# Reshaping a nanobody against a Streptomyces DUF1905 protein

The target is a DUF1905 domain-containing protein from Streptomyces, possibly a single domain of it. The site consists of a short helix bearing tryptophan and arginine, with nearby strands and proline-containing loops.

Target sequence: MSIVTRLHIDNGELTVRLPWRWALAARRRTVRLPLRFVDEVRVEPNWWRAVRPRPDPGYRFRPGRWCVGEIKHTRGRDFIALRARGPALVVSTSGRQAPYTRLALSTADPEADAARIRQGAKT

Starting nanobody: EVQLQESGGGLVQAGGSLRLSCAASGSVGSIFTAGWYRQAPGKQREVVAVIVFGGSTEYVDSVKGRFTISRDNAKNTVYLQMNSLKPEDTAVYYCNVIFANRDGTDEWGKGTLVTVSS

Backbone model:
């Protein structure tokens, strides 16, 4: 059974639900992002490239299995929830009030999820 | 400034072996990831093997069991041991390093050609 995040879009808001094990590691079950902040949505074929390289990372990880949490940087914070294999869905944001500068997520169908988010952000 | 120098490419018969090396000069700071990519004529560059942060390795399915990535931190060198080579492995092979710094800037080598004859 593949462990991934689940995405829901309702009332102009993206909700990311973490699987139980990742929610424990991140100390939260969901991450929310209003779609008005969405700038670009892409699928990164190499998941490690979706992780902002920092010398002192603030996320939790199990090598070869998963990494999940926040990456603080000078312009804000990224949220990652990755199964450490396969592609990553990457949602970039704009605007100073956005809760994250970027989300990097493992999902069951990243291309379909990217299309759903792009469509929802048009509204 | 960091420069990456690949070596070890060449012409080899199918079933043969090559060992690619990638030496970093002027190396500063911690390596976040180090890996090998390849680009065959008319195709996009693809990952072959990578050492990801935390030390685990990933390989594209077509090379699993045949290729082994490793590194020697004392020499700032990344290796790709390529065994049981097939004509489909023919490509320019590129070394890539992402450093764990504020910008996360990639560094790429110039590439080394591997040609596998049948």
């Amino acid at each position: 059974m593949s462990i991934v995040t689940r995405l829901h879009i309702d009332n102009g808001e993206l909700t990311v639900r973490l699987p139980w094990r990742w929610a424990l590691a991140a100390r939260r079950r969901t991450v929310r992002l209003p779609l008005r902040f969405v700038d670009e949505v892409r699928v990164e074929p190499n998941w490690w490239r979706a992780v902002r390289p920092r010398p002192d990372p603030g996320y939790r990880f199990r090598p070869g299995r998963w990494c999940v949490g926040e990456i603080k940087h000078t312009r804000g914070r990224d949220f990652i929830a990755l199964r450490a294999r396969g592609p990553a869905l990457v949602v970039s944001t704009s605007g100073r009030q956005a809760p994250y500068t970027r989300l990097a997520l493992s999902t069951a169908d990243p291309e379909a999820d990217a299309a759903r988010i792009r469509q929802g952000a048009k509204t | 400034e960091v420069q990456l120098q690949e070596s070890g490419g060449g012409l080899v018969q199918a079933g043969g072996s090559l060992r690619l090396s990638c030496a970093a000069s002027g190396s500063v700071g911690s390596i976040f990831t180090a890996g090998w990519y390849r680009q065959a004529p008319g195709k996009q560059r693809e990952v072959v093997a990578v050492i990801v942060f935390g030390g685990s390795t990933e390989y594209v399915d077509s090379v699993k069991g045949r290729f082994t990535i490793s590194r020697d931190n004392a020499k700032n060198t990344v290796y790709l041991q390529m065994n049981s080579l097939k004509p489909e492995d023919t490509a320019v092979y590129y070394c890539n390093v992402i450093f764990a710094n504020r910008d996360g800037t990639d560094e790429w080598g110039k590439g080394t050609l591997v040609t596998v004859s049948s």

Residues are numbered sequentially along each chain, with no antibody numbering scheme. All structures and binding outcomes here are computer predictions rather than measurements.

At the outset, the binder's Thr33, Val47, Val50 and Val52 lie against target Trp48, while its Tyr37, Asn96 and Asp106 engage target Arg49. Each step edits the incumbent, the best design so far.

## Step 1: Thr33Met, Ala100Asn, Arg102Asp

With methionine in place of Thr33, asparagine in place of Ala100 and aspartate in place of Arg102, predicted affinity falls. In CDR3, Asp102 gains a salt bridge to target Arg54, while CDR1's Met33 still covers target Trp48. However, the binder's Tyr37 and Glu58 lose hydrogen bonds to target Arg49 and Trp47, which may outweigh the gain.

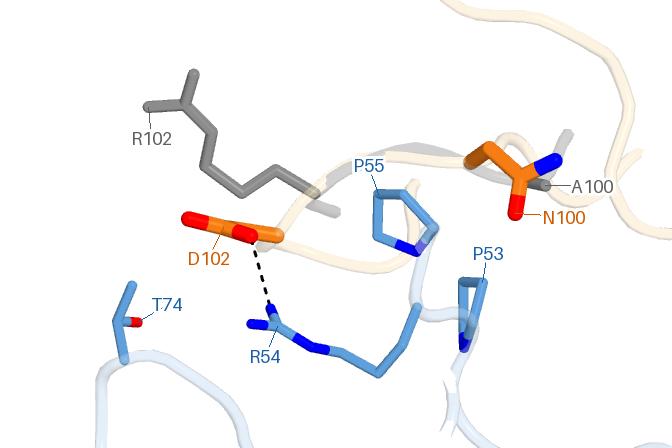
Binder Arg102Asp and Ala100Asn near target Pro53, Arg54, Pro55 and Thr74, with old side chains gray, new ones orange and target residues blue. The close-ups each come from a single predicted structure, whose polar contacts are dashed; the text counts only contacts that most of the models share.

## Step 2: Phe32Ile, Phe53Leu

The variant with isoleucine in place of Phe32 and leucine in place of Phe53 is predicted to perform far worse than the incumbent. No reliable pose emerges. The original rings, in CDR1 and CDR2, both press on target Val51, and Phe53 also meets target Trp47 and Tyr59. Smaller aliphatic groups may fill that space poorly.

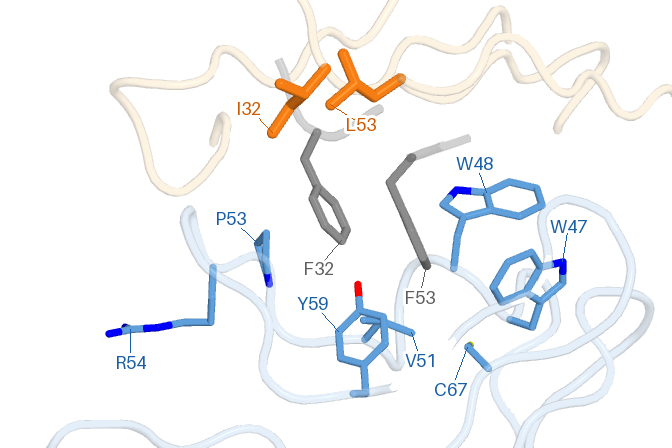
Binder Phe53Leu and Phe32Ile, laid onto the earlier pose, near target Trp47, Val51, Pro53 and Tyr59.

## Step 3: Val50Leu, Arg102His

For leucine in place of Val50 and histidine in place of Arg102, computed affinity drops sharply. The binding mode is uncertain. Arg102 has no stable contact to lose, so crowding where CDR2's Val50 meets target Trp48 is a plausible cause.

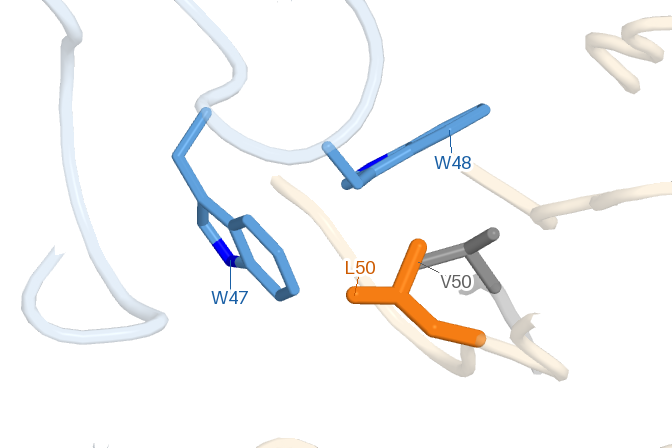
Binder Val50Leu beside target Trp47 and Trp48.

## Step 4: Glu58Trp, Ala100Met

The edits are tryptophan in place of Glu58 and methionine in place of Ala100, and the modelled hold is much looser. The model cannot place this binder with confidence. Both edits add bulk, and one removes the CDR2 glutamate that hydrogen-bonds to target Trp47.

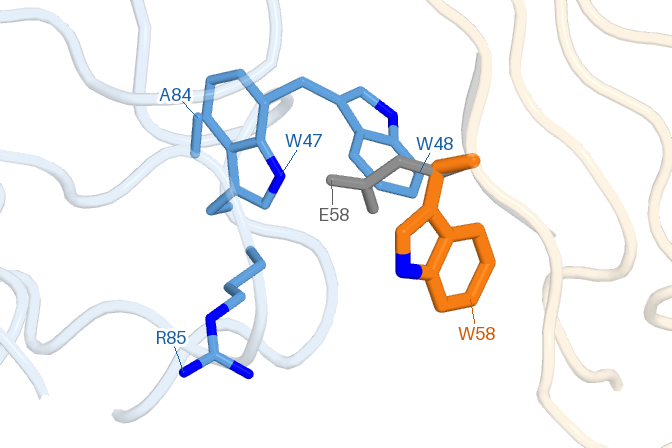
Binder Glu58Trp, laid onto the earlier pose, near target Trp47, Trp48, Ala84 and Arg85.

## Step 5: Gly54Val, Asn96Asp, Ile98Ala

With valine in place of Gly54, aspartate in place of Asn96 and alanine in place of Ile98, the binder is expected to bind far less tightly. Its pose is unresolved. In the incumbent, CDR3's Asn96 and Ile98 both contact target Arg49. Alanine offers less packing surface, and valine may strain CDR2 beside target Phe61.

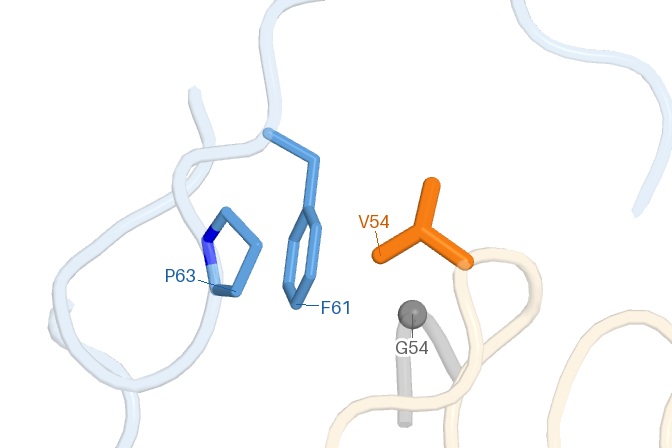
Binder Gly54Val beside target Phe61 and Pro63.

## Step 6: Phe53Asp, Gly54Arg

Putting aspartate in place of Phe53 and arginine in place of Gly54 lowers predicted affinity steeply. The binder's Asp53 hydrogen-bonds to target Tyr59 and its Arg54 leans on target Phe61, but the ring's packing against target Trp47 and Val51 disappears, as does the bond from binder Tyr37 to target Arg49. A carboxylate seems ill suited to this hydrophobic patch.

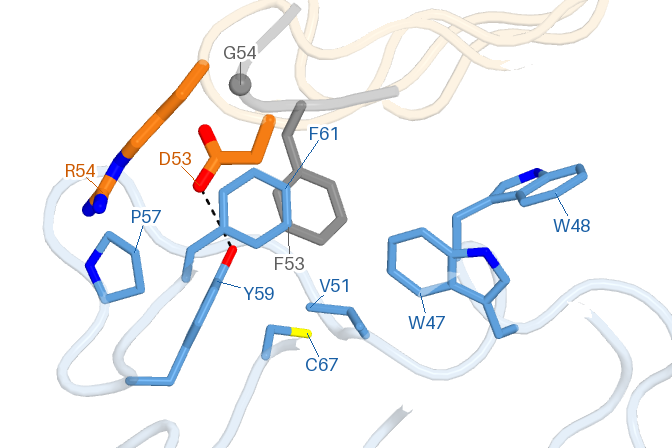
Binder Phe53Asp and Gly54Arg among target Trp47, Val51, Tyr59 and Phe61.

## Step 7: Phe32Glu, Val52Ile, Asn96Gly

The variant with glutamate in place of Phe32, isoleucine in place of Val52 and glycine in place of Asn96 fares far worse in prediction. Without a trustworthy pose, the cause stays open. The edits charge a position facing target Val51 and Pro53, enlarge one against target Trp47 and Trp48, and remove a partner of target Arg49.

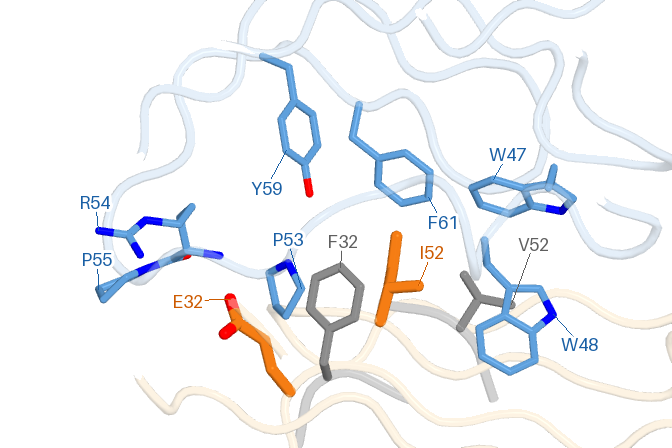
Binder Phe32Glu and Val52Ile near target Trp47, Trp48 and Pro53.

## Step 8: Ser56Gln, Asp106Glu

For glutamine in place of Ser56 and glutamate in place of Asp106, predicted affinity rises. Serine only grazes target Gly64, whereas the longer Gln56 in CDR2 rests on target Pro63 and hydrogen-bonds to the backbone of target Gly64 and Ala84. Glu106 preserves CDR3's salt bridge to target Arg49. The added reach probably helps, though neither edit is tested alone. This variant becomes the incumbent.

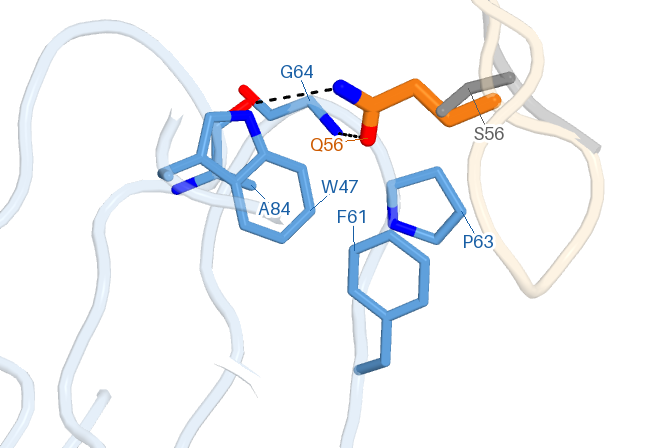
Binder Ser56Gln near target Phe61, Pro63, Gly64 and Ala84.

## Step 9: Phe32Gln, Thr33Ser, Gly104Pro

The edits are glutamine in place of Phe32, serine in place of Thr33 and proline in place of Gly104, and the computed grip is much weaker. No dependable complex forms in the model. CDR1 gives up a ring facing target Pro53 and a methyl group at the position facing target Trp48, while proline may constrain CDR3.

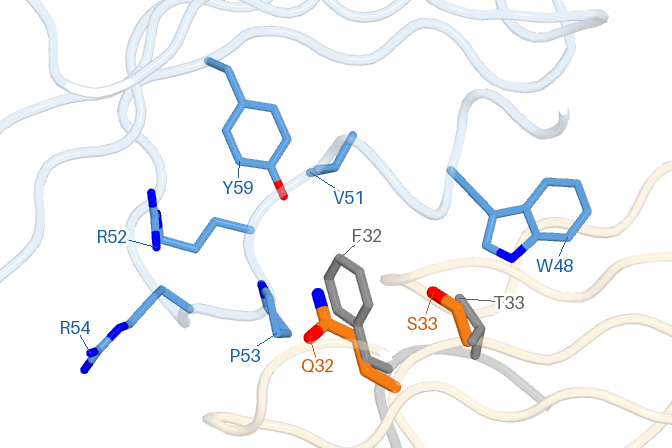
Binder Phe32Gln and Thr33Ser near target Trp48, Val51 and Pro53.

## Step 10: Gln56Ile, Glu58Asp

With isoleucine in place of Gln56 and aspartate in place of Glu58, binding is expected to be weaker. Ile56 contacts target Trp47, Phe61 and Pro63 but lacks glutamine's bonds to the target backbone. Asp58 keeps the bond to Trp47 yet loses packing on target Trp48. Either loss could matter.

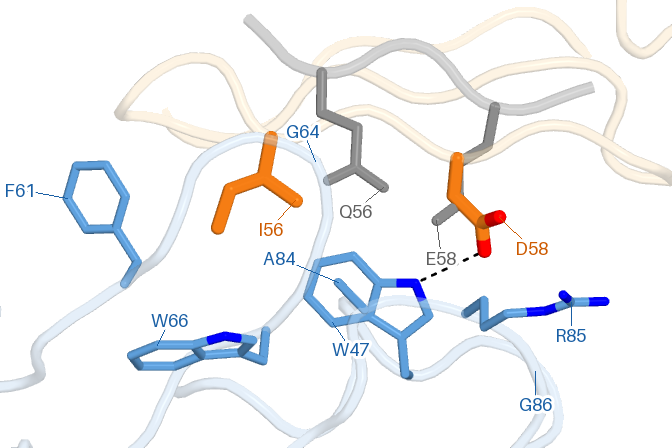
Binder Gln56Ile and Glu58Asp near target Trp47, Phe61, Gly64 and Ala84.

## Step 11: Ile98Val, Gly104Glu

With valine in place of Ile98 and glutamate in place of Gly104, modelled affinity declines. Val98 still meets target Pro53, and Glu104 gains packing there and a salt bridge to the target's Arg102. Binder Thr33 leaves target Trp48, however, and binder Gln56 releases target Ala84, suggesting a costly shift.

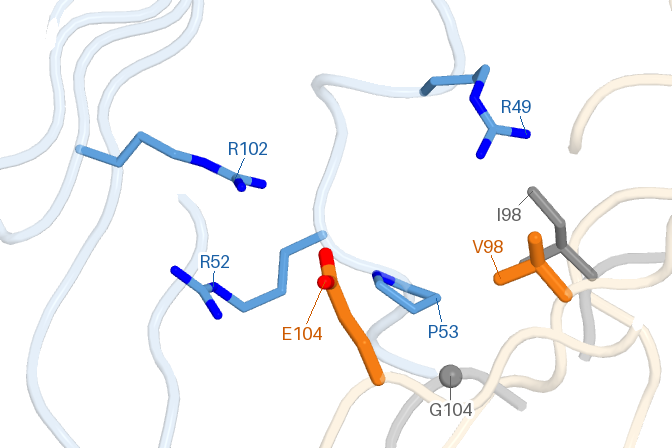
Binder Gly104Glu and Ile98Val near target Arg49, Arg52, Pro53 and Arg102.

## Step 12: Phe32His, Gly55Ser, Arg102Tyr

The variant with histidine in place of Phe32, serine in place of Gly55 and tyrosine in place of Arg102 is predicted to outperform the incumbent. His32 retains packing on target Val51 and Pro53 and adds hydrogen bonds to the backbone of target Trp48 and Val51. Ser55 only brushes the target and Tyr102 makes no lasting contact, so the polar ring is the likeliest contributor. All three edits carry forward.

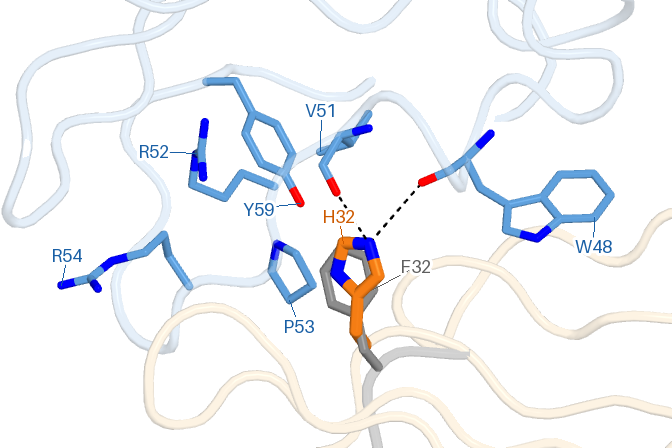
Binder Phe32His near target Trp48, Val51 and Pro53.

## Step 13: Glu58Leu, Asn96Arg, Ile98Leu

For leucine in place of Glu58, arginine in place of Asn96 and leucine in place of Ile98, computed affinity plunges. The pose is in doubt. Leucine's side chain cannot replace glutamate's hydrogen bond to target Trp47, and Arg96 may repel target Arg49.

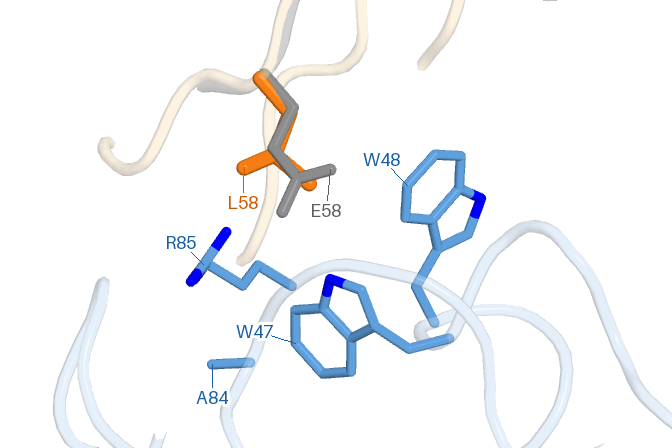
Binder Glu58Leu, laid onto the earlier pose, near target Trp47, Trp48, Ala84 and Arg85.

## Step 14: Phe99Leu, Glu106Arg

The edits are leucine in place of Phe99 and arginine in place of Glu106, and the predicted hold is far looser. Binder position 99 skims target Pro53 either way. Charge reversal at 106 abolishes the salt bridge to target Arg49, probably the main cost.

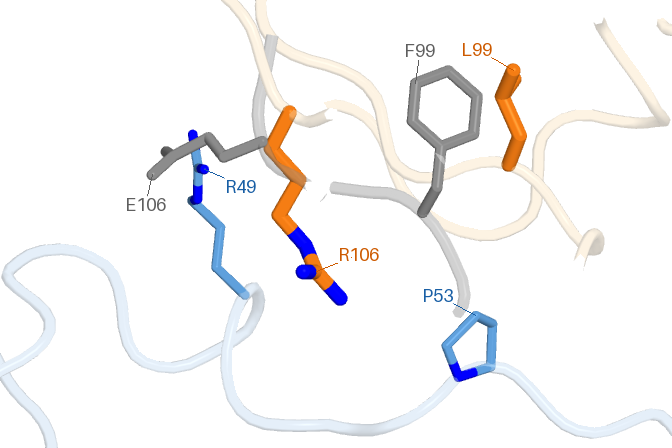
Binder Glu106Arg and Phe99Leu near target Arg49 and Pro53, with the old binder laid onto the new pose.

## Step 15: Glu58Ser, Phe99Ala

With serine in place of Glu58 and alanine in place of Phe99, binding is expected to be much weaker. Serine appears too short to keep glutamate's contacts with target Trp47 and Trp48, and nearby binder Gln56 loses target Phe61 and Ala84. Ala99 remains marginal at the interface.

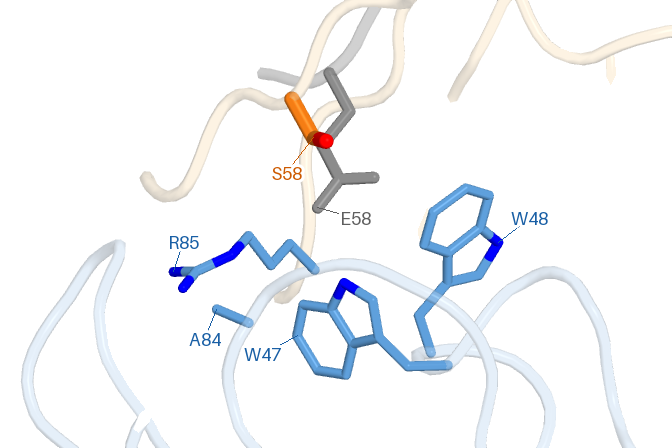
Binder Glu58Ser near target Trp47, Trp48, Ala84 and Arg85.

## Step 16: Thr33Val, Ser55Leu

Putting valine in place of Thr33 and leucine in place of Ser55 raises predicted affinity. Val33 keeps the contact with target Trp48, trading a hydroxyl for a methyl. In CDR2, Leu55 packs against target Phe61 and Pro63, which serine scarcely reaches. Better nonpolar coverage plausibly offsets the Trp48 packing lost by binder Val47 and Glu58. This becomes the incumbent.

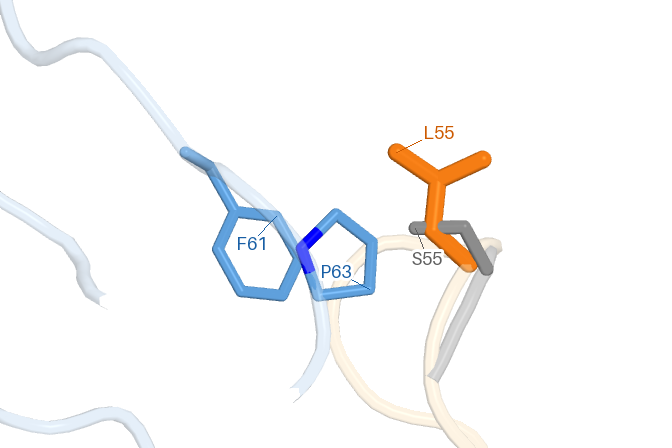
Binder Ser55Leu beside target Phe61 and Pro63.

## Step 17: Val52Leu, Glu58Phe

The variant with leucine in place of Val52 and phenylalanine in place of Glu58 is predicted to perform far worse. Leu52 still meets target Trp47 and Trp48, but Phe58 exchanges the bond to Trp47 for packing on Trp48. Binder His32 also loses target Val51, so the added bulk may unseat the loops.

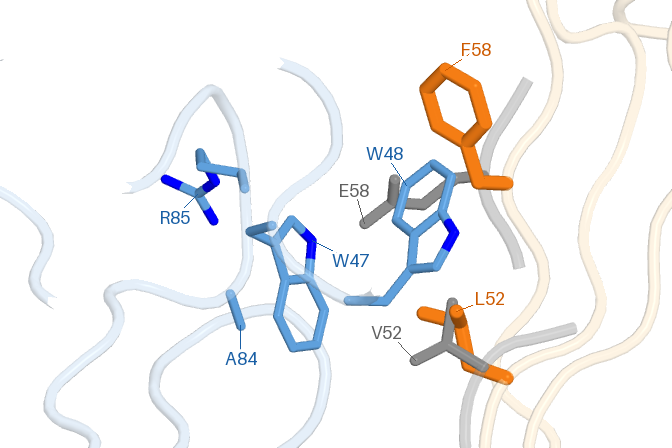
Binder Val52Leu and Glu58Phe near target Trp47, Trp48, Ala84 and Arg85.

## Step 18: Val33Tyr, Asn96Ser, Ile98Leu

For tyrosine in place of Val33, serine in place of Asn96 and leucine in place of Ile98, computed affinity falls greatly. Tyr33 reaches target Arg49 as well as Trp48, and Leu98 settles on target Pro53, while Ser96 drops out of contact and binder His32 loses packing on target Val51. Crowding is possible, but these contacts hardly explain so large a decline.

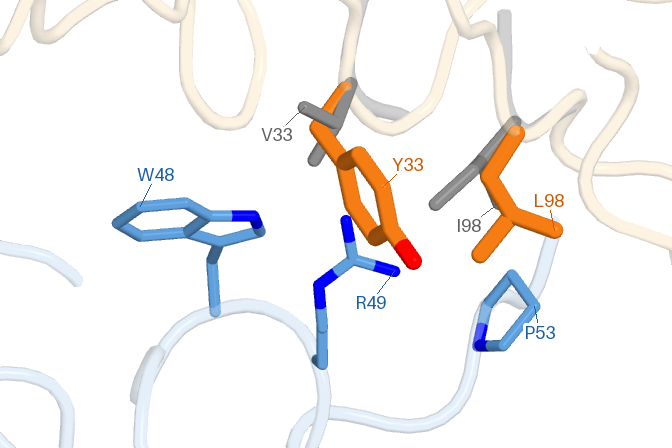
Binder Val33Tyr and Ile98Leu near target Trp48, Arg49 and Pro53.

## The final design

The best design comes from step 16 and carries His32, Val33, Leu55, Gln56, Tyr102 and Glu106. It is predicted to bind far better than the start, with a confidently modelled interface.

Final sequence: EVQLQESGGGLVQAGGSLRLSCAASGSVGSIHVAGWYRQAPGKQREVVAVIVFGLQTEYVDSVKGRFTISRDNAKNTVYLQMNSLKPEDTAVYYCNVIFANYDGTEEWGKGTLVTVSS

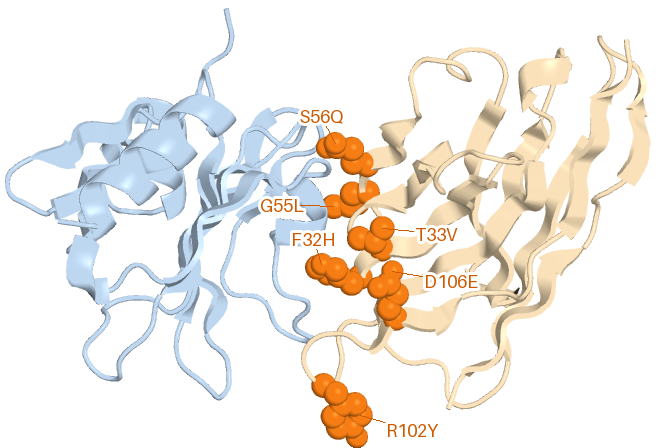
The final complex, with the target pale blue, the binder pale orange and side chains that differ from the start as orange spheres.

## What the target asks of a binder

The predictions favor compact nonpolar groups around target Trp47 and Trp48, supplied by binder Val33, Val50 and Val52, with aromatic Phe53 spanning the patch from Trp47 to target Phe61. Binder Leu55 extends that coverage to target Pro63.

They also favor side chains that both pack and hydrogen-bond to the target backbone: histidine at binder position 32 and glutamine at 56. Binder Glu58 bonds to target Trp47, and every variant replacing it fares worse. Target Arg49 pairs with binder Tyr37 and an acid at 106, while target Arg54 meets binder Ala100 and Asp103.

Since edits always come in groups, the cautions are inferences. The predictions argue against extra bulk beside the tryptophans, loss of a ring at binder position 32 or 53, positive charge facing target Arg49, and new peripheral salt bridges that come at the expense of central contacts.